Side-chain replacements in a nanobody designed against UPF0758 protein SPO0054-like

The target is UPF0758 protein SPO0054-like: MNDGAIASIFCLKEIFDRILKAIGQSRKESLRVIYLDRSGHLIYEYIQDCGTIDRVPLYVREIIKQGLLIDASSIAISHNHPSGDTEPSKEDEDNTLTLAATCENVGMKLIDHIIVTQKSHFSFYDSGLL

The starting binder is a nanobody, numbered sequentially along its chain: QVQLQESGGGLVQPGGSLRLSCAASGSIDDILLMGWYRQTPGNQRELVATILRNGIRIYADSLKGRFTISRENAENTVYLQMNSLKPEDTAIYYCKYVEREGRRGYDHYWGQGTQVTVSS

Structure prediction before any mutation:
């Protein structure tokens, strides 16, 4: 049963590299939600681009609802900070913890939340929150 | 240096109740999460309950309805009310806090543990 874990690692890295290229330079906040199956394969990507607002809201309930509908095993999320500062806001932290806990309650896992900018990124998993 | 101290453990009969408390000593500023874990010999610590900065409470499914987590924000104290205790609840119970550490990440603090024993 090792194939899924290996595939998940490589697939997720490729997905985040693409997301960094896509939104790292954006002047508006954009949110990406990545849904993975048990084998670690991408089954759905939700994209929310900010049109006229400065911050894209994170709707935990809607994220979980979508994951349950498609039988996702795990979720990863990413958004950018147009400011260029990867430091998480209080809202970023609270939403990340809320999403992680809610995922656990319904048998899903939040693997990581990555904040991207032009020059750098911040990983909640690597920083020790997740 | 932050240190956590649990209290309220002990010996109780099946069906009984205990209330655990955990208080932080030292300076602790931005607490994101307070929680309780438990451990039996030979096993990893498992989540019992956690309360997040925004007030959301998470419980292990097997404990739903019997345990209640609460906190006292003014004194950075977290509580675990344990009702209808069963012999399988026998374990060492640890409190855990997570604090934001400036711009460098997050610090995890663990208590020394308090023994809960439910004798049949």
């Amino acid at each position: 049963m090792n194939d899924g874990a290996i595939a998940s690692i490589f697939c997720l890295k490729e997905i985040f590299d693409r997301i960094l290229k896509a939104i790292g330079q954006s002047r508006k906040e954009s949110l990406r939600v990545i849904y993975l199956d048990r084998s670690g394969h991408l089954i759905y990507e939700y994209i929310q681009d900010c049109g006229t607002i400065d911050r894209v809201p994170l709707y935990v309930r809607e994220i979980i609802k979508q994951g349950l509908l498609i039988d996702a095993s795990s979720i990863a999320i990413s958004h950018n900070h147009p400011s260029g500062d990867t430091e998480p806001s209080k809202e970023d932290e609270d939403n990340t913890l809320t999403l992680a806990a809610t995922c656990e309650n319904v048998g899903m896992k939040l693997i990581d939340h990555i904040i991207v900018t032009q020059k750098s990124h911040f990983s909640f998993y690597d920083s020790g929150l997740l | 240096q932050v240190q956590l101290q649990e209290s309220g453990g002990g010996l109780v009969q099946p069906g009984g109740s205990l209330r655990l408390s955990c208080a932080a000593s030292g300076s602790i500023d931005d607490i994101l999460l307070m929680g309780w874990y438990r451990q039996t010999p030979g096993n990893q610590r498992e989540l019992v309950a956690t309360i997040l900065r925004n007030g959301i409470r998470i419980y292990a499914d097997s404990l739903k309805g019997r345990f209640t987590i609460s906190r006292e924000n003014a004194e950075n104290t977290v509580y675990l009310q344990m009702n209808s205790l069963k012999p399988e609840d026998t374990a060492i119970y640890y409190c855990k806090y997570v604090e934001r550490e400036g711009r460098r990440g997050y610090d995890h603090y663990w208590g020394q543990g308090t023994q809960v024993t439910v004798s049949s």

All structures and binding effects described here are predictions, and none comes from a measurement.

Swapping in Arg53Ser, in CDR2, is predicted to leave the nanobody a weaker binder. Arginine forms salt bridges with the target's helical residues Glu93 and Asp94, and it lies against target Lys90 while hydrogen bonding to its backbone. Serine makes only a hydrogen bond to Lys90. Being short and uncharged, it cannot pair with the two carboxylates, which probably explains the loss.

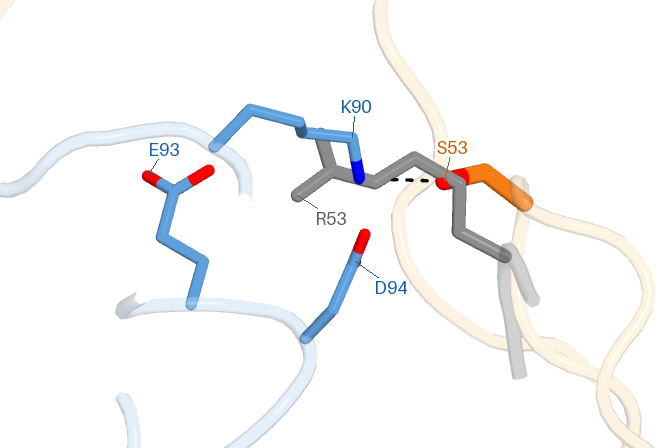
Arg53Ser, with the old side chain in gray, the new one in orange, and target Lys90, Glu93 and Asp94 in blue. These views use one predicted model apiece and draw its polar contacts as dashes; the text counts only contacts that most of the models share.

Leu52Phe, one position earlier in CDR2, is a predicted loss for binding. Leucine rests on target Leu97 and Thr98, whereas phenylalanine keeps only Leu97 and the binder shifts on the target. A broad, rigid ring may fit this helix surface less well than an aliphatic chain. The starting design remains the current lead.

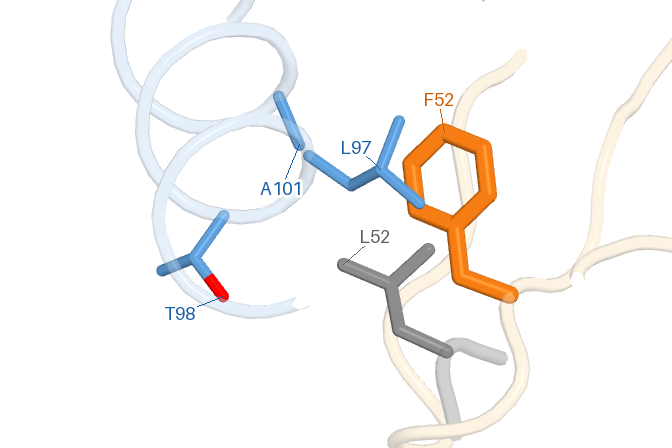
Leu52Phe beside target Leu97, Thr98 and Ala101.

With Val98Ile in place in CDR3, modelled binding is stronger than for the current lead. Valine just grazes target Leu129, while isoleucine, one carbon larger, also brushes target Leu97. The binder's His108 gains a hydrogen bond to the Leu129 backbone as well. The extra carbon plausibly fills a little spare room near the two leucines. This candidate becomes the current lead.

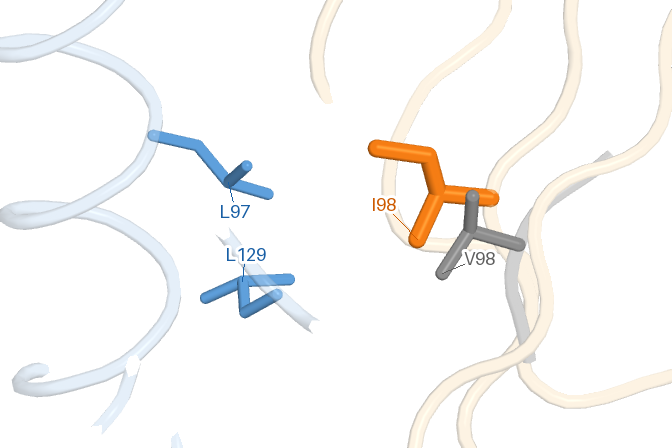
Val98Ile with target Leu97 and Leu129.

Swapping in Arg53Ser, now alongside Ile98, is expected to leave the nanobody a far weaker binder. No reliable bound arrangement emerges, so the serine's contacts cannot be described. The likely cause is again the removal of the positive charge that pairs with target Glu93 and Asp94.

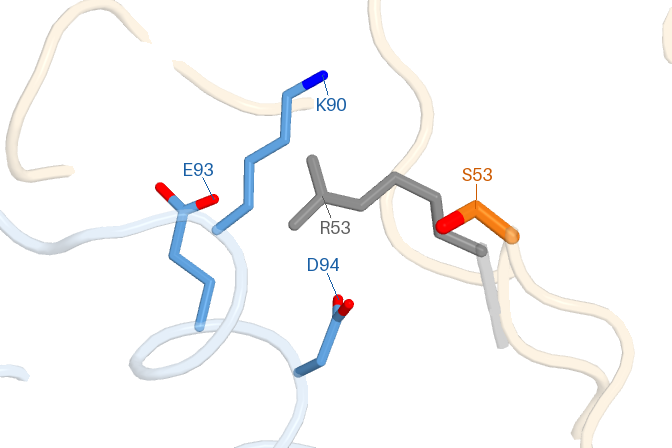
Arg53Ser laid onto the earlier design's pose, with target Lys90, Glu93 and Asp94.

Leu52Lys is a large computed loss for binding. The candidate cannot be placed on the target with confidence. Leucine offers a nonpolar surface to target Leu97 and Thr98, and a lysine there might have to shed water from its charged tip, which is costly.

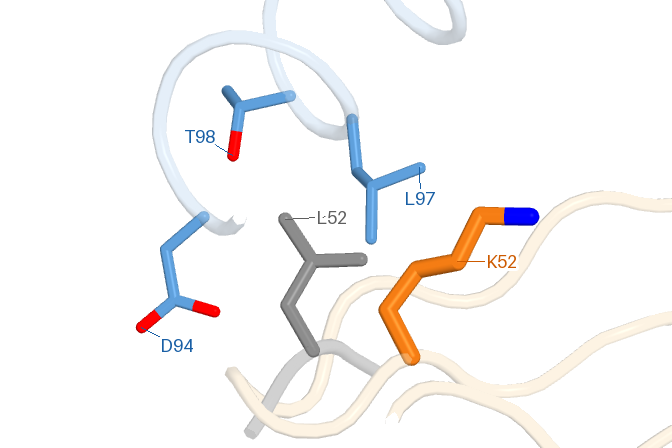
Leu52Lys near target Asp94, Leu97 and Thr98.

With Asp29Thr in place in CDR1, predicted binding is about the same as for the current lead. Neither side chain makes a lasting contact with the target, which may be why removing a charge matters so little here. The replacement is not kept.

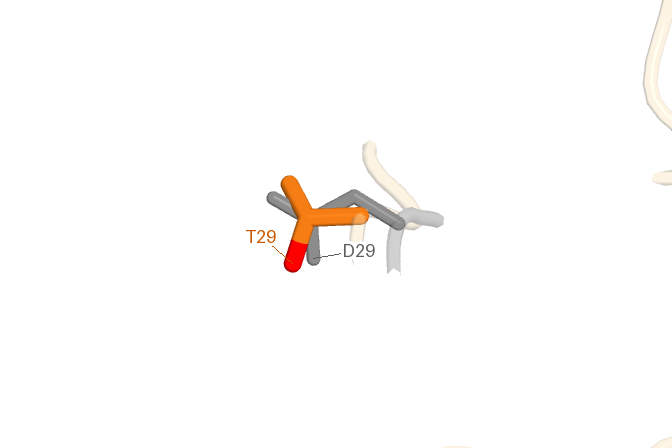
Asp29Thr, with no target residue close enough to be drawn.

Swapping in Gly105Ser, in CDR3, is predicted to leave the nanobody about as good a binder as before. Both residues only skim target Ser127. Nearby, the binder's Arg104 gains contact with target Glu87 while its Arg100 loses a salt bridge to the same residue, changes that may offset each other. The current lead keeps its glycine.

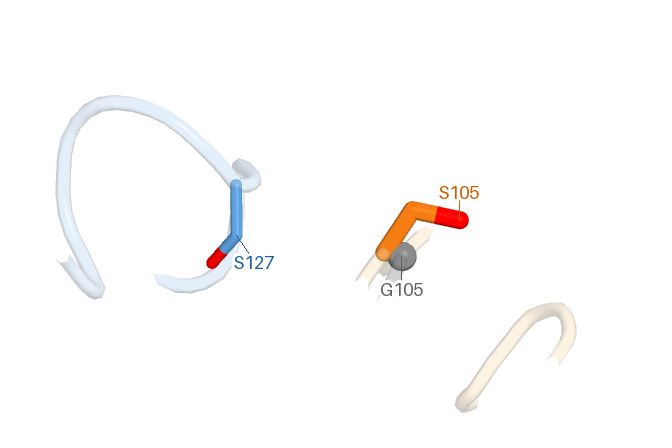
Gly105Ser next to target Ser127.

Arg100Tyr, also in CDR3, is a large predicted loss for binding. In the current lead, this arginine forms salt bridges with target Glu87 and Glu93 and lies against the latter. The tyrosine candidate has no dependable pose to inspect, but a neutral ring is presumably a poor substitute for a flexible, positive side chain between two acids.

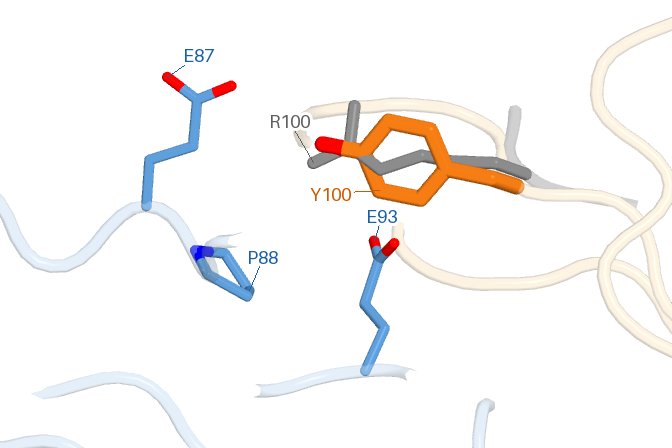
Arg100Tyr superimposed on the earlier design's pose, with target Glu87, Pro88 and Glu93.

With Tyr106Trp in place in CDR3, computed binding is far weaker than for the current lead. Tyrosine hydrogen bonds to target Glu93 and nestles among that residue, Phe124, Ser127, Gly128 and Leu129. How the tryptophan candidate would sit is uncertain. Its larger ring lacks the hydroxyl, so it may both crowd the site and give up the hydrogen bond.

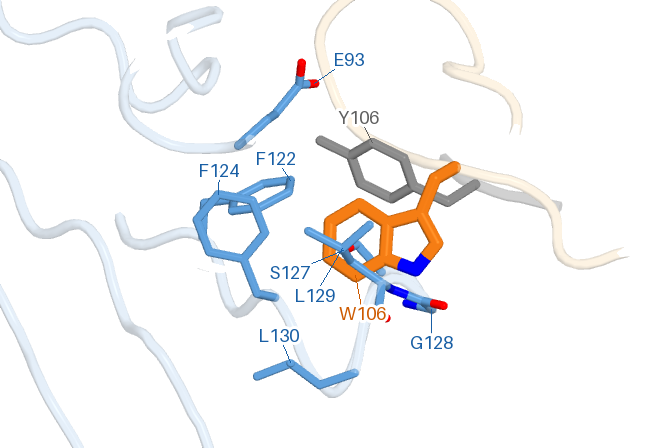
Tyr106Trp laid onto the earlier design's pose, among target residues including Glu93, Phe124, Ser127, Gly128 and Leu129.

Swapping in Arg53His is expected to make the nanobody a much weaker binder. The prediction settles on no convincing complex. Histidine can form hydrogen bonds, but it is shorter than arginine and mostly uncharged at neutral pH, so it probably cannot reproduce the salt bridges to target Glu93 and Asp94.

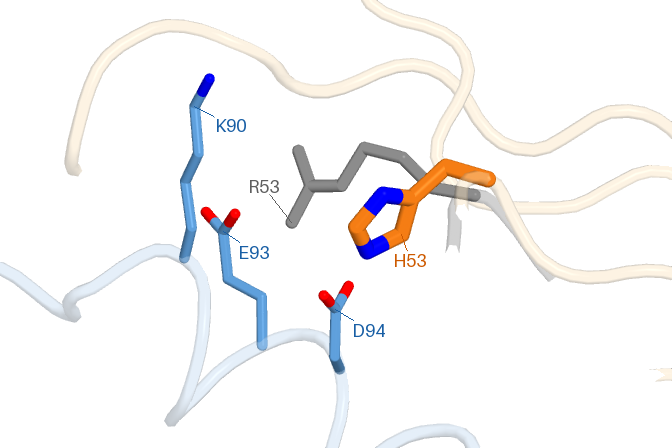
Arg53His overlaid on the earlier design's pose, with target Lys90, Glu93 and Asp94.

Ile98Phe is a large loss for modelled binding. Isoleucine lightly touches target Leu97 and Leu129, and with phenylalanine the binder has no trustworthy placement. Taken together, valine, isoleucine and phenylalanine suggest a small space that takes one more carbon but not an aromatic ring.

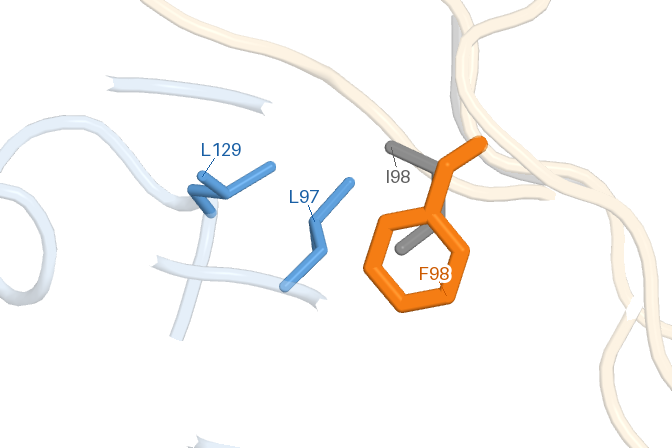
Ile98Phe laid onto the earlier design's pose, with target Leu97 and Leu129.

With Ile58Lys in place in CDR2, predicted binding is weaker than for the current lead. Isoleucine covers target Thr98 and Ala101, whereas lysine lies against target Glu104 without forming a salt bridge. The binder shifts, and its Asp30 gains a salt bridge to target Lys90, but its Leu33 and Leu52 lose contact with target Leu97 and Thr98, respectively. The new interactions apparently do not repay the lost packing along the helix.

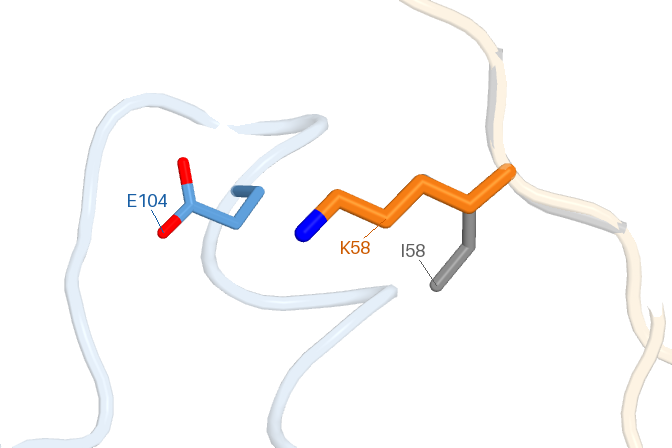
Ile58Lys with target Glu104, the old binder laid onto the new pose.

Swapping in Arg53Ala is predicted to leave a far weaker binder. No well-defined complex results. A methyl group can supply neither the salt bridges to target Glu93 and Asp94 nor the hydrogen bond to the target's Lys90 backbone. Like serine and histidine, alanine points to a need for arginine's reach and charge.

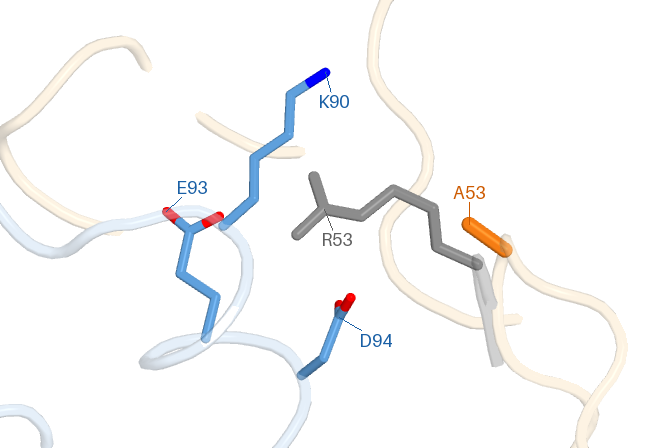
Arg53Ala superimposed on the earlier design's pose, with target Lys90, Glu93 and Asp94.

Leu52Ile is a computed gain for binding. Isoleucine keeps the contact with target Leu97 and leans on Asp94 in place of Thr98. Unlike phenylalanine or lysine, it preserves leucine's size and aliphatic character, and its earlier branch point may suit the helix better. The contacts do not fully explain the gain, however, since target Glu87 loses its salt bridge with binder Arg100 and its packing with binder Arg103. This candidate becomes the current lead.

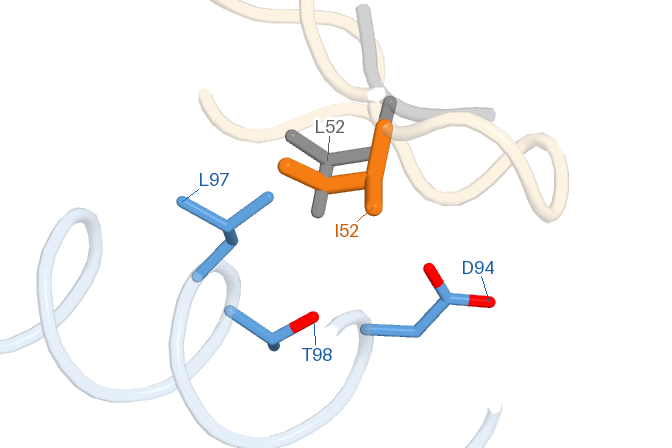
Leu52Ile beside target Asp94, Leu97 and Thr98.

With Arg53Ser in place next to Ile52, predicted binding is far weaker than for the current lead. Arginine engages target Lys90, Glu93 and Asp94, while serine holds no consistent contact. The effect spreads, as the binder's Tyr37 loses its hydrogen bond to target Glu104, its Leu47 comes away from that residue, and its Arg104 stops packing against target Thr86. Arg53 thus seems to help seat the whole nanobody.

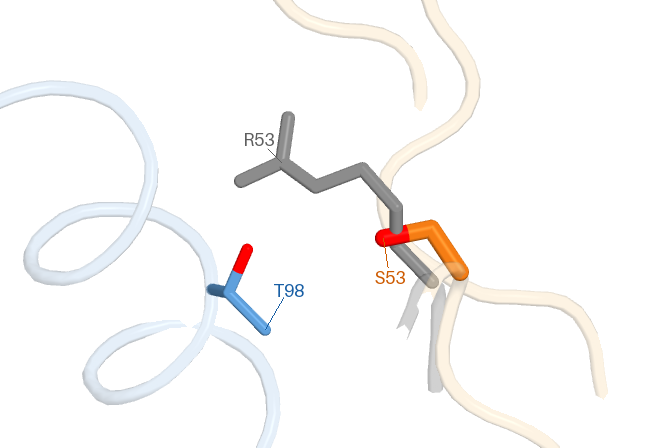
Arg53Ser with target Thr98, the old binder laid onto the new pose.

The best design overall carries Val98Ile and Leu52Ile, has a confidently modelled interface, and is predicted to bind far better than the starting nanobody: QVQLQESGGGLVQPGGSLRLSCAASGSIDDILLMGWYRQTPGNQRELVATIIRNGIRIYADSLKGRFTISRENAENTVYLQMNSLKPEDTAIYYCKYIEREGRRGYDHYWGQGTQVTVSS

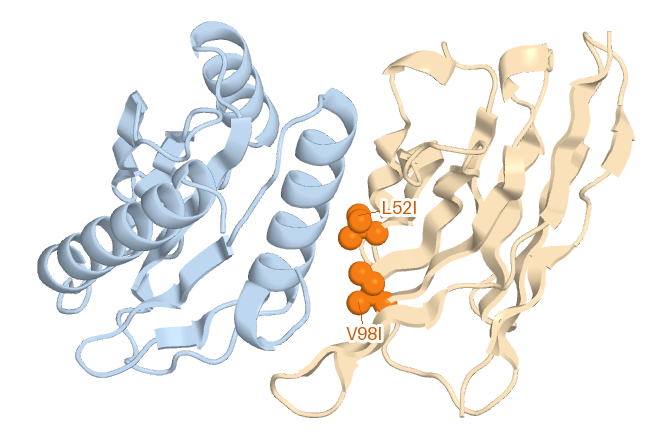
The whole final complex, with the target in pale blue, the binder in pale orange, and the side chains that differ from the start as orange spheres.

Against this target, the predictions favor long, positive side chains facing the acidic patch. Binder Arg53 pairs with target Glu93 and Asp94, and binder Arg100 also pairs with Glu93. The binder's Arg103 and Arg104 reach Glu87 and Asp85, respectively, in the adjoining target loop, though no candidate tests those two arginines. Tyrosine is favored at binder position 106, where it combines a hydrogen bond to target Glu93 with packing around Phe124 and Leu129.

Along the target helix bearing Leu97, Thr98 and Ala101, the predictions favor medium-sized aliphatic side chains, with isoleucine the best of those tried at binder positions 52, 58 and 98. Farther along, binder Tyr37 hydrogen bonds to target Glu104, and binder Tyr59 and Asp61 to target Asn105, although their individual importance is untested. The replacements tried at binder positions 29 and 105 make little difference.

On the binder, the predictions argue against shorter, neutral side chains at 53, tyrosine at 100, lysine at 52 or 58, phenylalanine at 52 or 98, and tryptophan at 106. They favor keeping the charged anchors and refining the nonpolar contacts through small changes in shape.